# Mutating a minibinder against a PaaI family thioesterase

The target is a PaaI family thioesterase from a Paracoccaceae bacterium: MEQGAGSVYSHNKEVPEMTGLEIIQGMQKGQFPPPPIAELLNFSLQSVTKGRVVFKGTPTWKCTNPMGTVHGGWYGTILDSTMACSVITELPPGKQFTTLEFKVNLIRPIPLNFEVFAEGKVIHLGNTTAVAEANIHDSKGKVYALGTSTGVIFSPRI

The starting design is a minibinder of 79 residues: MTDFEKAYRILLARYPDKDPREIFAFLVSMLLALKDADDDDDNPPAYIDEDGRFYYANGFSPLEVPPEVVELMLEEARQ

A model of the two together, with the target as the first chain:
Amino acid sequence: MEQGAGSVYSHNKEVPEMTGLEIIQGMQKGQFPPPPIAELLNFSLQSVTKGRVVFKGTPTWKCTNPMGTVHGGWYGTILDSTMACSVITELPPGKQFTTLEFKVNLIRPIPLNFEVFAEGKVIHLGNTTAVAEANIHDSKGKVYALGTSTGVIFSPRI
Amino acid sequence: MTDFEKAYRILLARYPDKDPREIFAFLVSMLLALKDADDDDDNPPAYIDEDGRFYYANGFSPLEVPPEVVELMLEEARQ
Repeated sequence: MEQGAGSVYSHNKEVPEMTGLEIIQGMQKGQFPPPPIAELLNFSLQSVTKGRVVFKGTPTWKCTNPMGTVHGGWYGTILDSTMACSVITELPPGKQFTTLEFKVNLIRPIPLNFEVFAEGKVIHLGNTTAVAEANIHDSKGKVYALGTSTGVIFSPRI
Repeated sequence: MTDFEKAYRILLARYPDKDPREIFAFLVSMLLALKDADDDDDNPPAYIDEDGRFYYANGFSPLEVPPEVVELMLEEARQ
């Protein structure tokens, strides 16, 4: 756990004064670059409101395990990103969030090149900890996975 | 050969410029989607249209799949 390492946006002098919601909205609107992992794994922000974030993603064949199915890590990465961003949207300026633990329940295999949505929401927002949950579903509401996450809210030293 | 292996060989020949691992992963994805659709689910992830063409539920098909391959994969899904 970093105790004040800053962020990928440390060169943007406006970011320290922005709420977490404004930062995530900025990513969605293209004011800030998306997290590199999202580009690598082919997912992106779809919608952002306070305490609730939706990513959309489409796993490609390079996201597969040796058996040819979508890797559990793909599910885990989009869920982790979704839950973390959901918590961040609740944070005042100068606060950051880092994940301590998350769990994923894999329910159904996601077909390759098939668009799904990871929808996250904050369950608990304390002074120092937060808990979020998320699911992966398709446009018809069929659920492919569930996730929960706990992390720490902190103020970076700089 | 299994019906999966026959389908794989057909698609390898049809798409010689694609990575064989991509073709394998597609067939696995197709198989799993067809098995899920066969479970009498109200919201299947895939379907076969009136002309025998394979689609995911969102209307997308990442590869053109010959009817012969669709038949092989339907039989494989019933195993």

The site consists mostly of target loops. The binder's second helix lies against target Trp61, Gly68, Thr69, Pro109 and Leu112, while its second strand and neighboring loops meet the stretch from target Pro111 to Phe114. Aspartates on the binder pair with target Lys142.

All structures here come from models, and every effect on binding is computed from them rather than measured. Each design is made from, and compared with, the best one so far, called the working design.

## Design 1: glutamate 22 to phenylalanine

Binder Glu22, in the second helix, rests against target Trp61. Once phenylalanine is introduced, the predicted interaction weakens. The complex cannot be modelled with confidence, so the new contacts are unknown. Aromatic rings often pair well, but this one may be too bulky or rigid to replace a flexible, charged side chain.

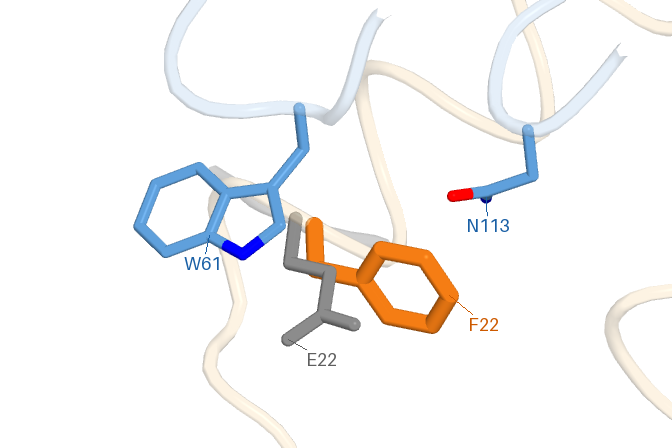
Glutamate 22 to phenylalanine near target Trp61 and Asn113, with the old side chain gray, the new one orange and target residues blue. These views use one predicted model apiece and draw its polar contacts as dashes; the description keeps to bonds found in a majority of the models.

## Design 2: alanine 57 to isoleucine

Binder Ala57 sits in a loop and only grazes target Phe114. Under the mutation to isoleucine, the predicted affinity stays about level. Ile57 does lie against Phe114, and binder Ser29 picks up a contact with target Pro111, but the extra packing apparently adds little. Alanine stays.

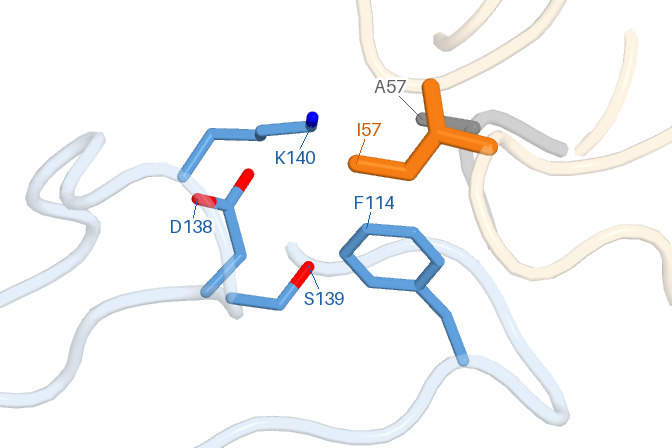
Alanine 57 to isoleucine, with target Phe114, Asp138, Ser139 and Lys140.

## Design 3: phenylalanine 24 to tyrosine

Binder Phe24, in the second helix, brushes target Pro66, Met67 and Gly68. With tyrosine there, the binder is predicted to be about as tight as the working design. Tyr24 just reaches Met67, and its added hydroxyl finds no partner on the target, which may explain the indifference. The mutation is not kept.

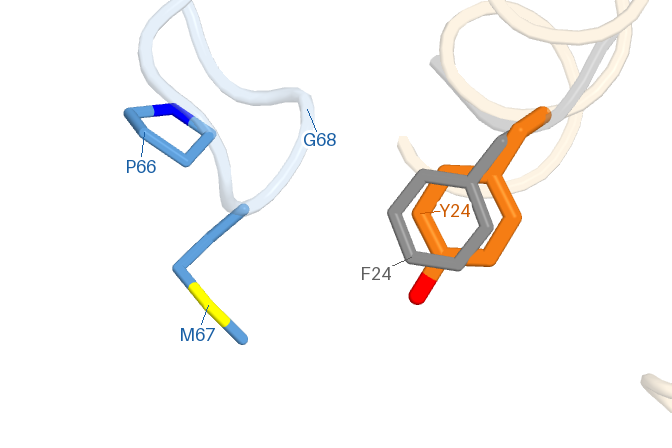
Phenylalanine 24 to tyrosine beside target Pro66, Met67 and Gly68.

## Design 4: alanine 25 to arginine and leucine 32 to isoleucine

Both positions lie in the binder's second helix. Ala25 lightly touches target Trp61, Thr64, Gly68 and Leu112, while Leu32 packs against target Thr69 and Pro109. Once both mutations are introduced, the modelled interaction weakens, and no reliable pose emerges. Arginine may crowd the space around the small alanine, or isoleucine's branch near the backbone may spoil the fit. The two effects cannot be separated.

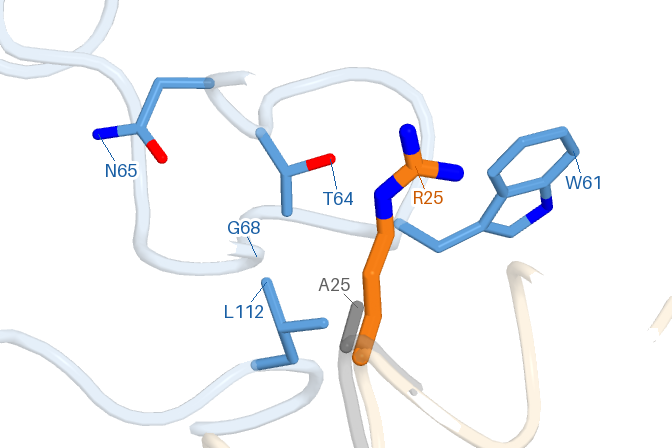
Alanine 25 to arginine among target Trp61, Thr64, Asn65, Gly68 and Leu112.

## Design 5: serine 29 to threonine

Binder Ser29, in the same helix, nestles against target Leu112 and hydrogen-bonds to its backbone. Under the mutation to threonine, the computed affinity moves downward, and the binder's placement becomes uncertain. Threonine retains the hydroxyl, so its extra methyl group is the likely problem: a side chain this close to the target backbone may have no room to spare.

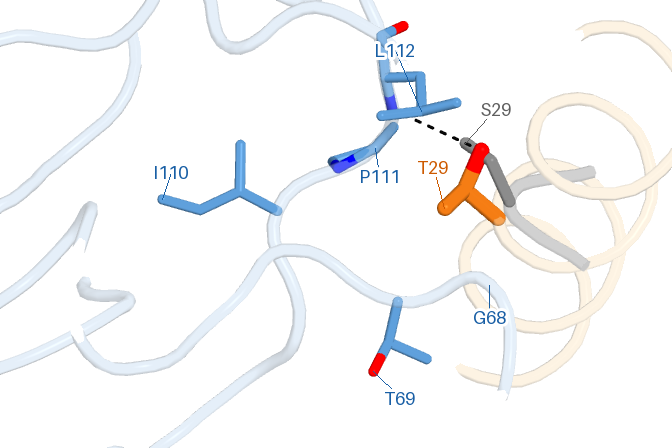
Serine 29 to threonine near target Gly68, Thr69, Pro111 and Leu112.

## Design 6: arginine 21 to lysine and valine 28 to alanine

In the binder's second helix, Arg21 lies against target Trp61 and Val28 against target Gly68. The double mutant is predicted to be a looser binder than the working design, and it has no trustworthy pose. Lysine lacks arginine's flat guanidinium group, which suits an aromatic ring, and alanine offers less surface to cover the glycine. Either loss could be responsible.

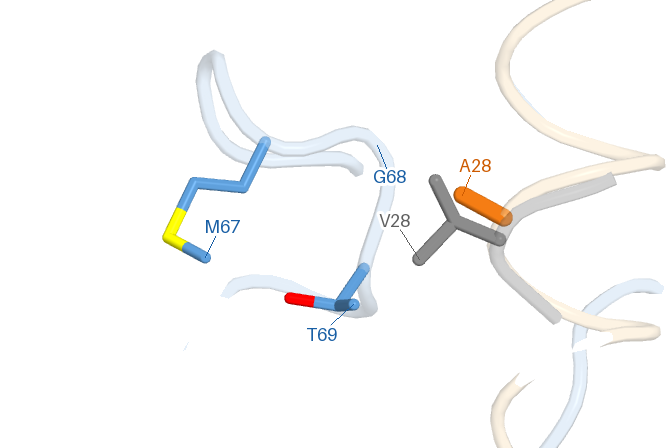
Valine 28 to alanine opposite target Met67, Gly68 and Thr69.

## Design 7: proline 45 to valine

Binder Pro45, a loop residue, makes glancing contact with target Pro111, Phe114, Lys142 and Tyr144. Once valine is introduced, the predicted interaction strengthens. Val45 packs against Lys142 and Tyr144, although binder Tyr56 loses a hydrogen bond to the backbone of target Leu112. The branched side chain probably fills this largely nonpolar patch better than the proline ring. This becomes the working design.

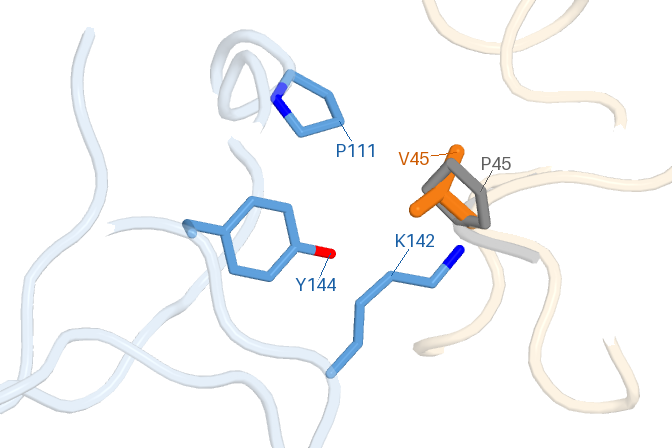
Proline 45 to valine, with target Pro111, Lys142 and Tyr144.

## Design 8: tyrosine 56 to lysine

Binder Tyr56, on the second strand, rests on target Pro111 and Phe114. Under the mutation to lysine, the expected affinity falls. Lys56 keeps Pro111 and hydrogen-bonds to the backbone of target Leu112, and binder Asn58 gains a bond to the backbone of target Asn113. However, position 56 no longer packs against Phe114, and the new bonds seem not to repay that hydrophobic loss. Tyrosine stays.

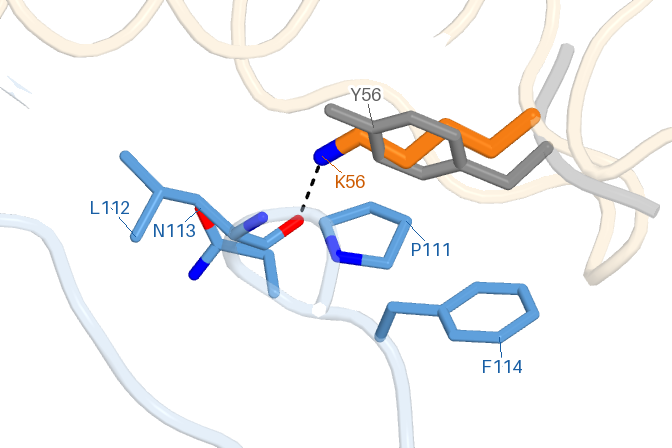
Tyrosine 56 to lysine along target Pro111, Leu112, Asn113 and Phe114.

## Design 9: phenylalanine 24 to arginine

In the working design, binder Phe24 lies against target Gly68. With arginine in its place, the binder is predicted to hold the target about as tightly as before. Arg24 makes no lasting contact with the target, which suggests that the ring was contributing little. The working design is unchanged.

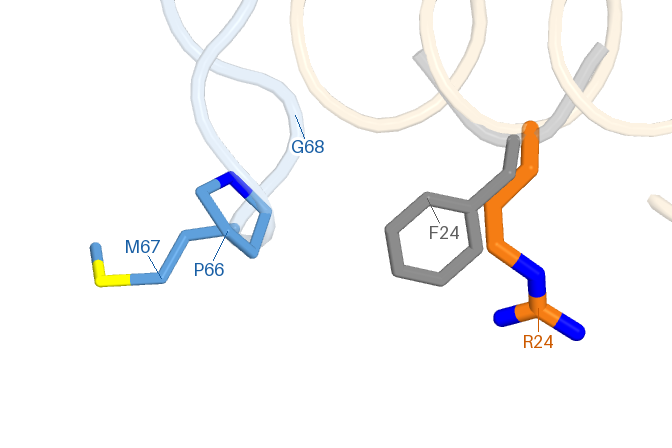
Phenylalanine 24 to arginine beside target Pro66, Met67 and Gly68.

## Design 10: tyrosine 56 to leucine

Binder Tyr56 still contacts target Pro111 and Phe114. Once leucine is introduced, the modelled interaction strengthens. Leu56 gives up Pro111 but packs against target Asn113 and Phe114. Read together with the lysine result, this suggests that nonpolar contact with Phe114 is what counts, and that a compact side chain supplies it more comfortably than tyrosine. Leu56 joins the working design.

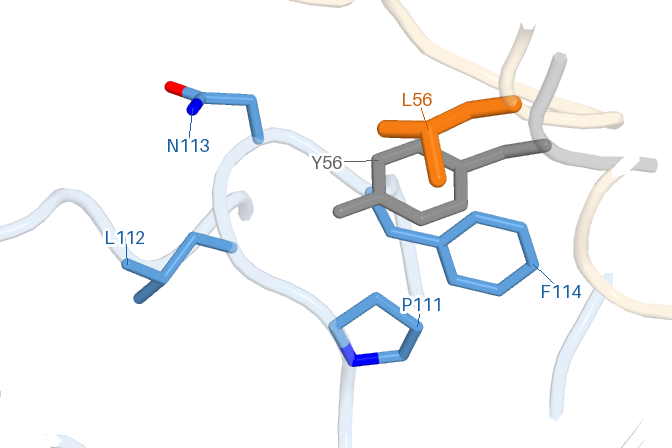
Tyrosine 56 to leucine along target Pro111, Leu112, Asn113 and Phe114.

## Design 11: asparagine 43 to proline

Binder Asn43, in a loop, leans on target Lys140 and uses its backbone to hydrogen-bond to target Lys142. Under the mutation to proline, the predicted affinity moves downward. Both contacts survive, and binder Asp42 even gains a salt bridge to target Arg108 and packing against Lys142. The contacts do not explain the decline, though proline may strain the loop. Asparagine is retained.

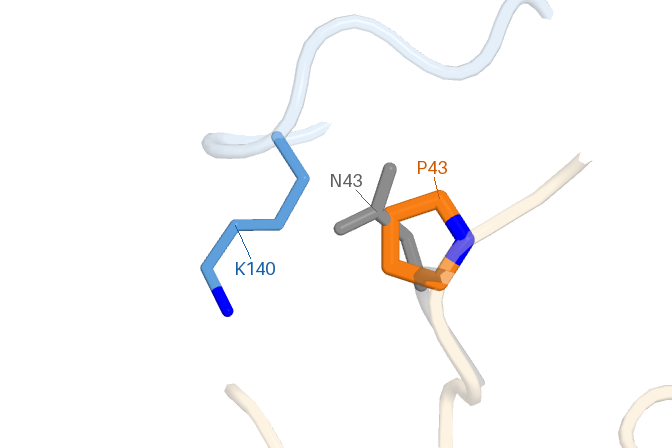
Asparagine 43 to proline next to target Lys140.

## Design 12: aspartate 38 to leucine and alanine 57 to serine

Binder Asp38, in the second helix, has no consistent contact with the target, and Ala57 only grazes target Phe114. The double mutant is predicted to be a tighter binder than the working design. Its contacts offer no explanation, since Leu38 also stays clear of the target and Ser57 touches Phe114 just as lightly. Leucine might steady the helix, but neither mutation can be credited alone. Both are carried forward.

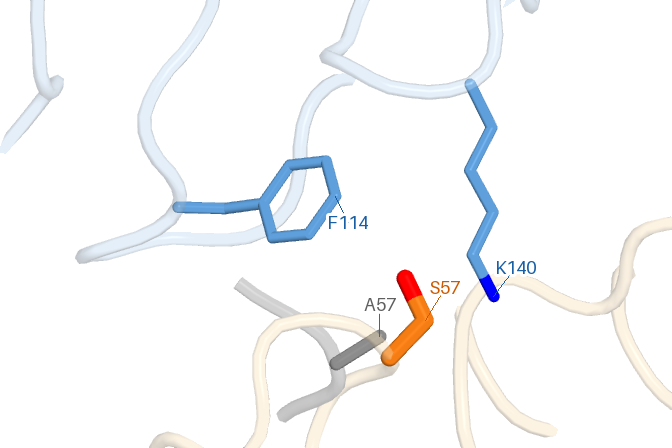
Alanine 57 to serine near target Phe114 and Lys140.

## Design 13: glutamate 22 to aspartate

Binder Glu22 now both packs against target Trp61 and hydrogen-bonds to it. Once aspartate is introduced, the predicted interaction weakens sharply. Asp22 keeps the bond but loses the packing. Elsewhere, binder Phe24 parts from target Gly68, and binder Phe60 and Pro62 part from target Asn113. The shorter side chain may preserve its bond only by shifting the whole binder. Glutamate stays.

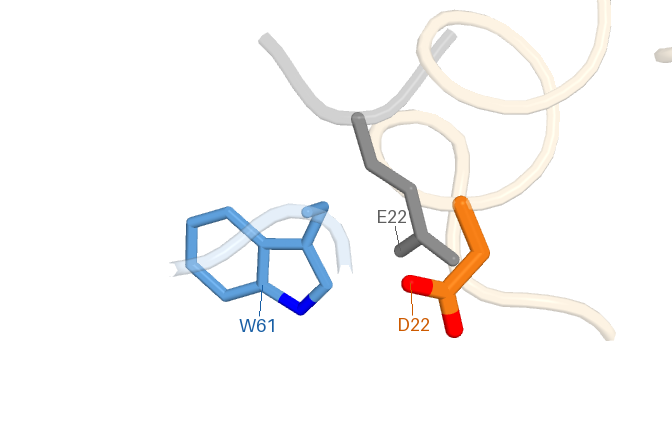
Glutamate 22 to aspartate beside target Trp61.

## Design 14: asparagine 58 to phenylalanine

Binder Asn58 sits in a loop against target Phe114. Under the mutation to phenylalanine, the computed affinity drops. The ring keeps Phe114 and also reaches target Ser139 and Lys140, so lost contact is not the cause. A large hydrophobic group may simply be a poor match for these polar neighbors, and the mutation is set aside.

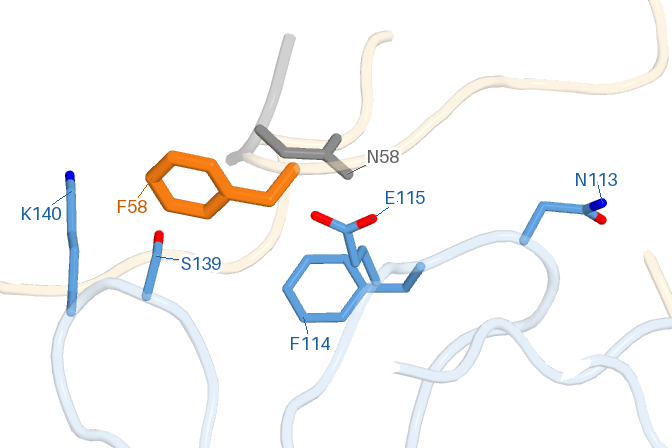
Asparagine 58 to phenylalanine among target Asn113, Phe114, Glu115, Ser139 and Lys140.

## Design 15: proline 44 to threonine

Binder Pro44 is a loop residue with no persistent target contact. With threonine there, the binder is predicted to be far looser than the working design. Thr44 makes no persistent contact either, so the cause is probably indirect. Proline restricts the backbone, and here it may hold its neighbors, Asn43 and Val45, in position against the target. It is retained.

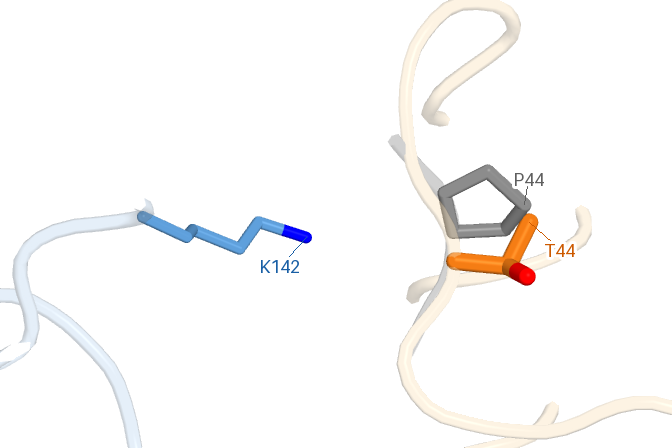
Proline 44 to threonine, with target Lys142.

## Design 16: glutamate 22 to arginine

Binder Glu22 provides both packing and a hydrogen bond at target Trp61. Once arginine is introduced, the modelled interaction weakens greatly, and no dependable pose is found. Arginine reverses the charge and cannot accept a hydrogen bond from the tryptophan ring as a carboxylate can, which may account for the loss.

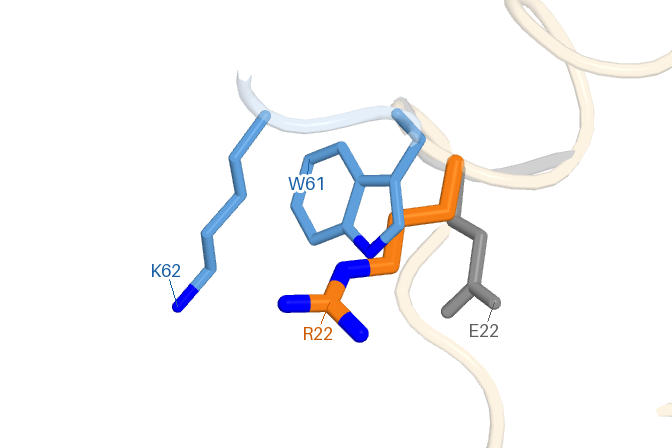
Glutamate 22 to arginine near target Trp61 and Lys62, with the variant laid onto the earlier design's pose.

## Design 17: glutamate 22 to isoleucine

The working design retains Glu22 and its hold on target Trp61. Under the mutation to isoleucine, the predicted affinity falls steeply, and the binder cannot be placed with confidence. Isoleucine offers nonpolar surface but no hydrogen bond. All the substitutions here point to a need for glutamate's combination of reach and carboxylate.

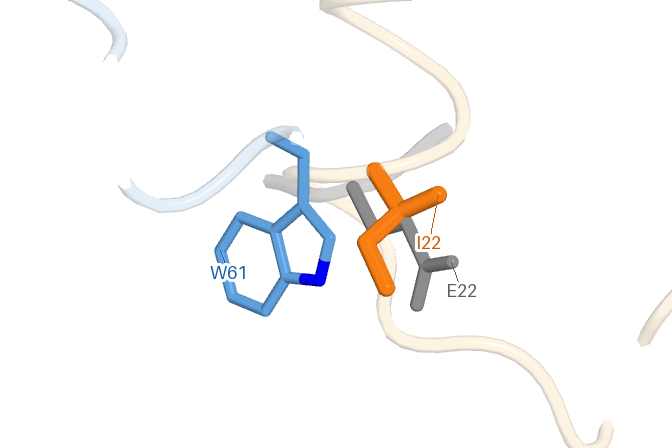
Glutamate 22 to isoleucine near target Trp61, with the variant laid onto the earlier design's pose.

## Design 18: phenylalanine 24 to arginine and phenylalanine 60 to proline

Binder Phe24 lies against target Gly68, and binder Phe60, in a loop, against target Asn113. The double mutant is predicted to be a tighter binder than the working design. Arg24 hydrogen-bonds to the backbone of target Met67, Pro60 has no stable target contact, and binder Asn58 gains a bond to the backbone of target Glu115. Arginine alone made little difference in an earlier working design, so proline may help by reshaping its loop, but it is not tested separately. Both mutations are kept.

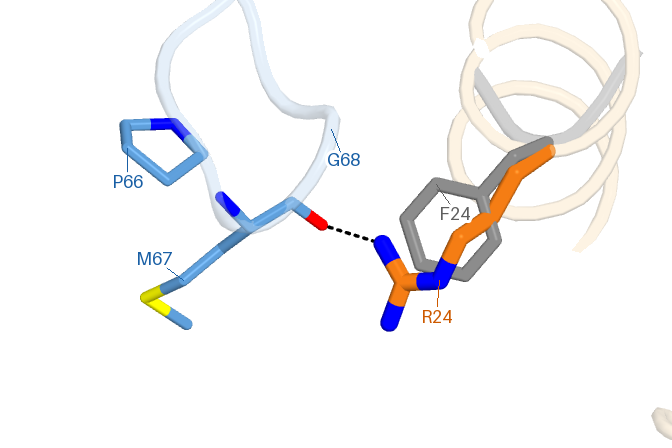
Phenylalanine 24 to arginine, with target Pro66, Met67 and Gly68.

## The resulting binder

Design 18 is the best overall: MTDFEKAYRILLARYPDKDPREIRAFLVSMLLALKDALDDDDNPVAYIDEDGRFYLSNGPSPLEVPPEVVELMLEEARQ

It differs from the start at Arg24, Leu38, Val45, Leu56, Ser57 and Pro60. It is predicted to bind far better than the starting design, and its interface is modelled with confidence.

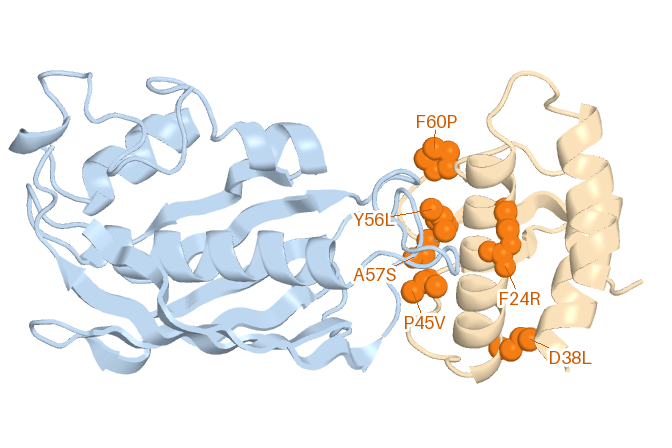
The final complex, with the target pale blue, the binder pale orange and the side chains that differ from the start as orange spheres.

## What this target wants from a binder

Along the binder's second helix, the predictions favor glutamate at 22 for target Trp61 and a small serine at 29 for the backbone of target Leu112. Val28 and Leu32 supply nonpolar packing against target Gly68 and Pro109, though neither is varied alone. Position 24 is tolerant, and arginine there can reach the backbone of target Met67.

Around target Pro111 and Phe114, the predictions favor compact hydrophobic side chains: valine at binder position 45, which ends up against both, and leucine at 56, against Phe114. The binder's loops fare best with asparagine at 43 and 58 and proline at 44, while its Asp36 and Asp40 meet the positive charge of target Lys142.

The predictions argue against replacing binder Glu22 or Pro44, enlarging Ser29, or placing proline at 43, lysine at 56 or phenylalanine at 58. Extra contacts alone do not ensure a gain in predicted affinity, and residues that scarcely meet the target can still matter.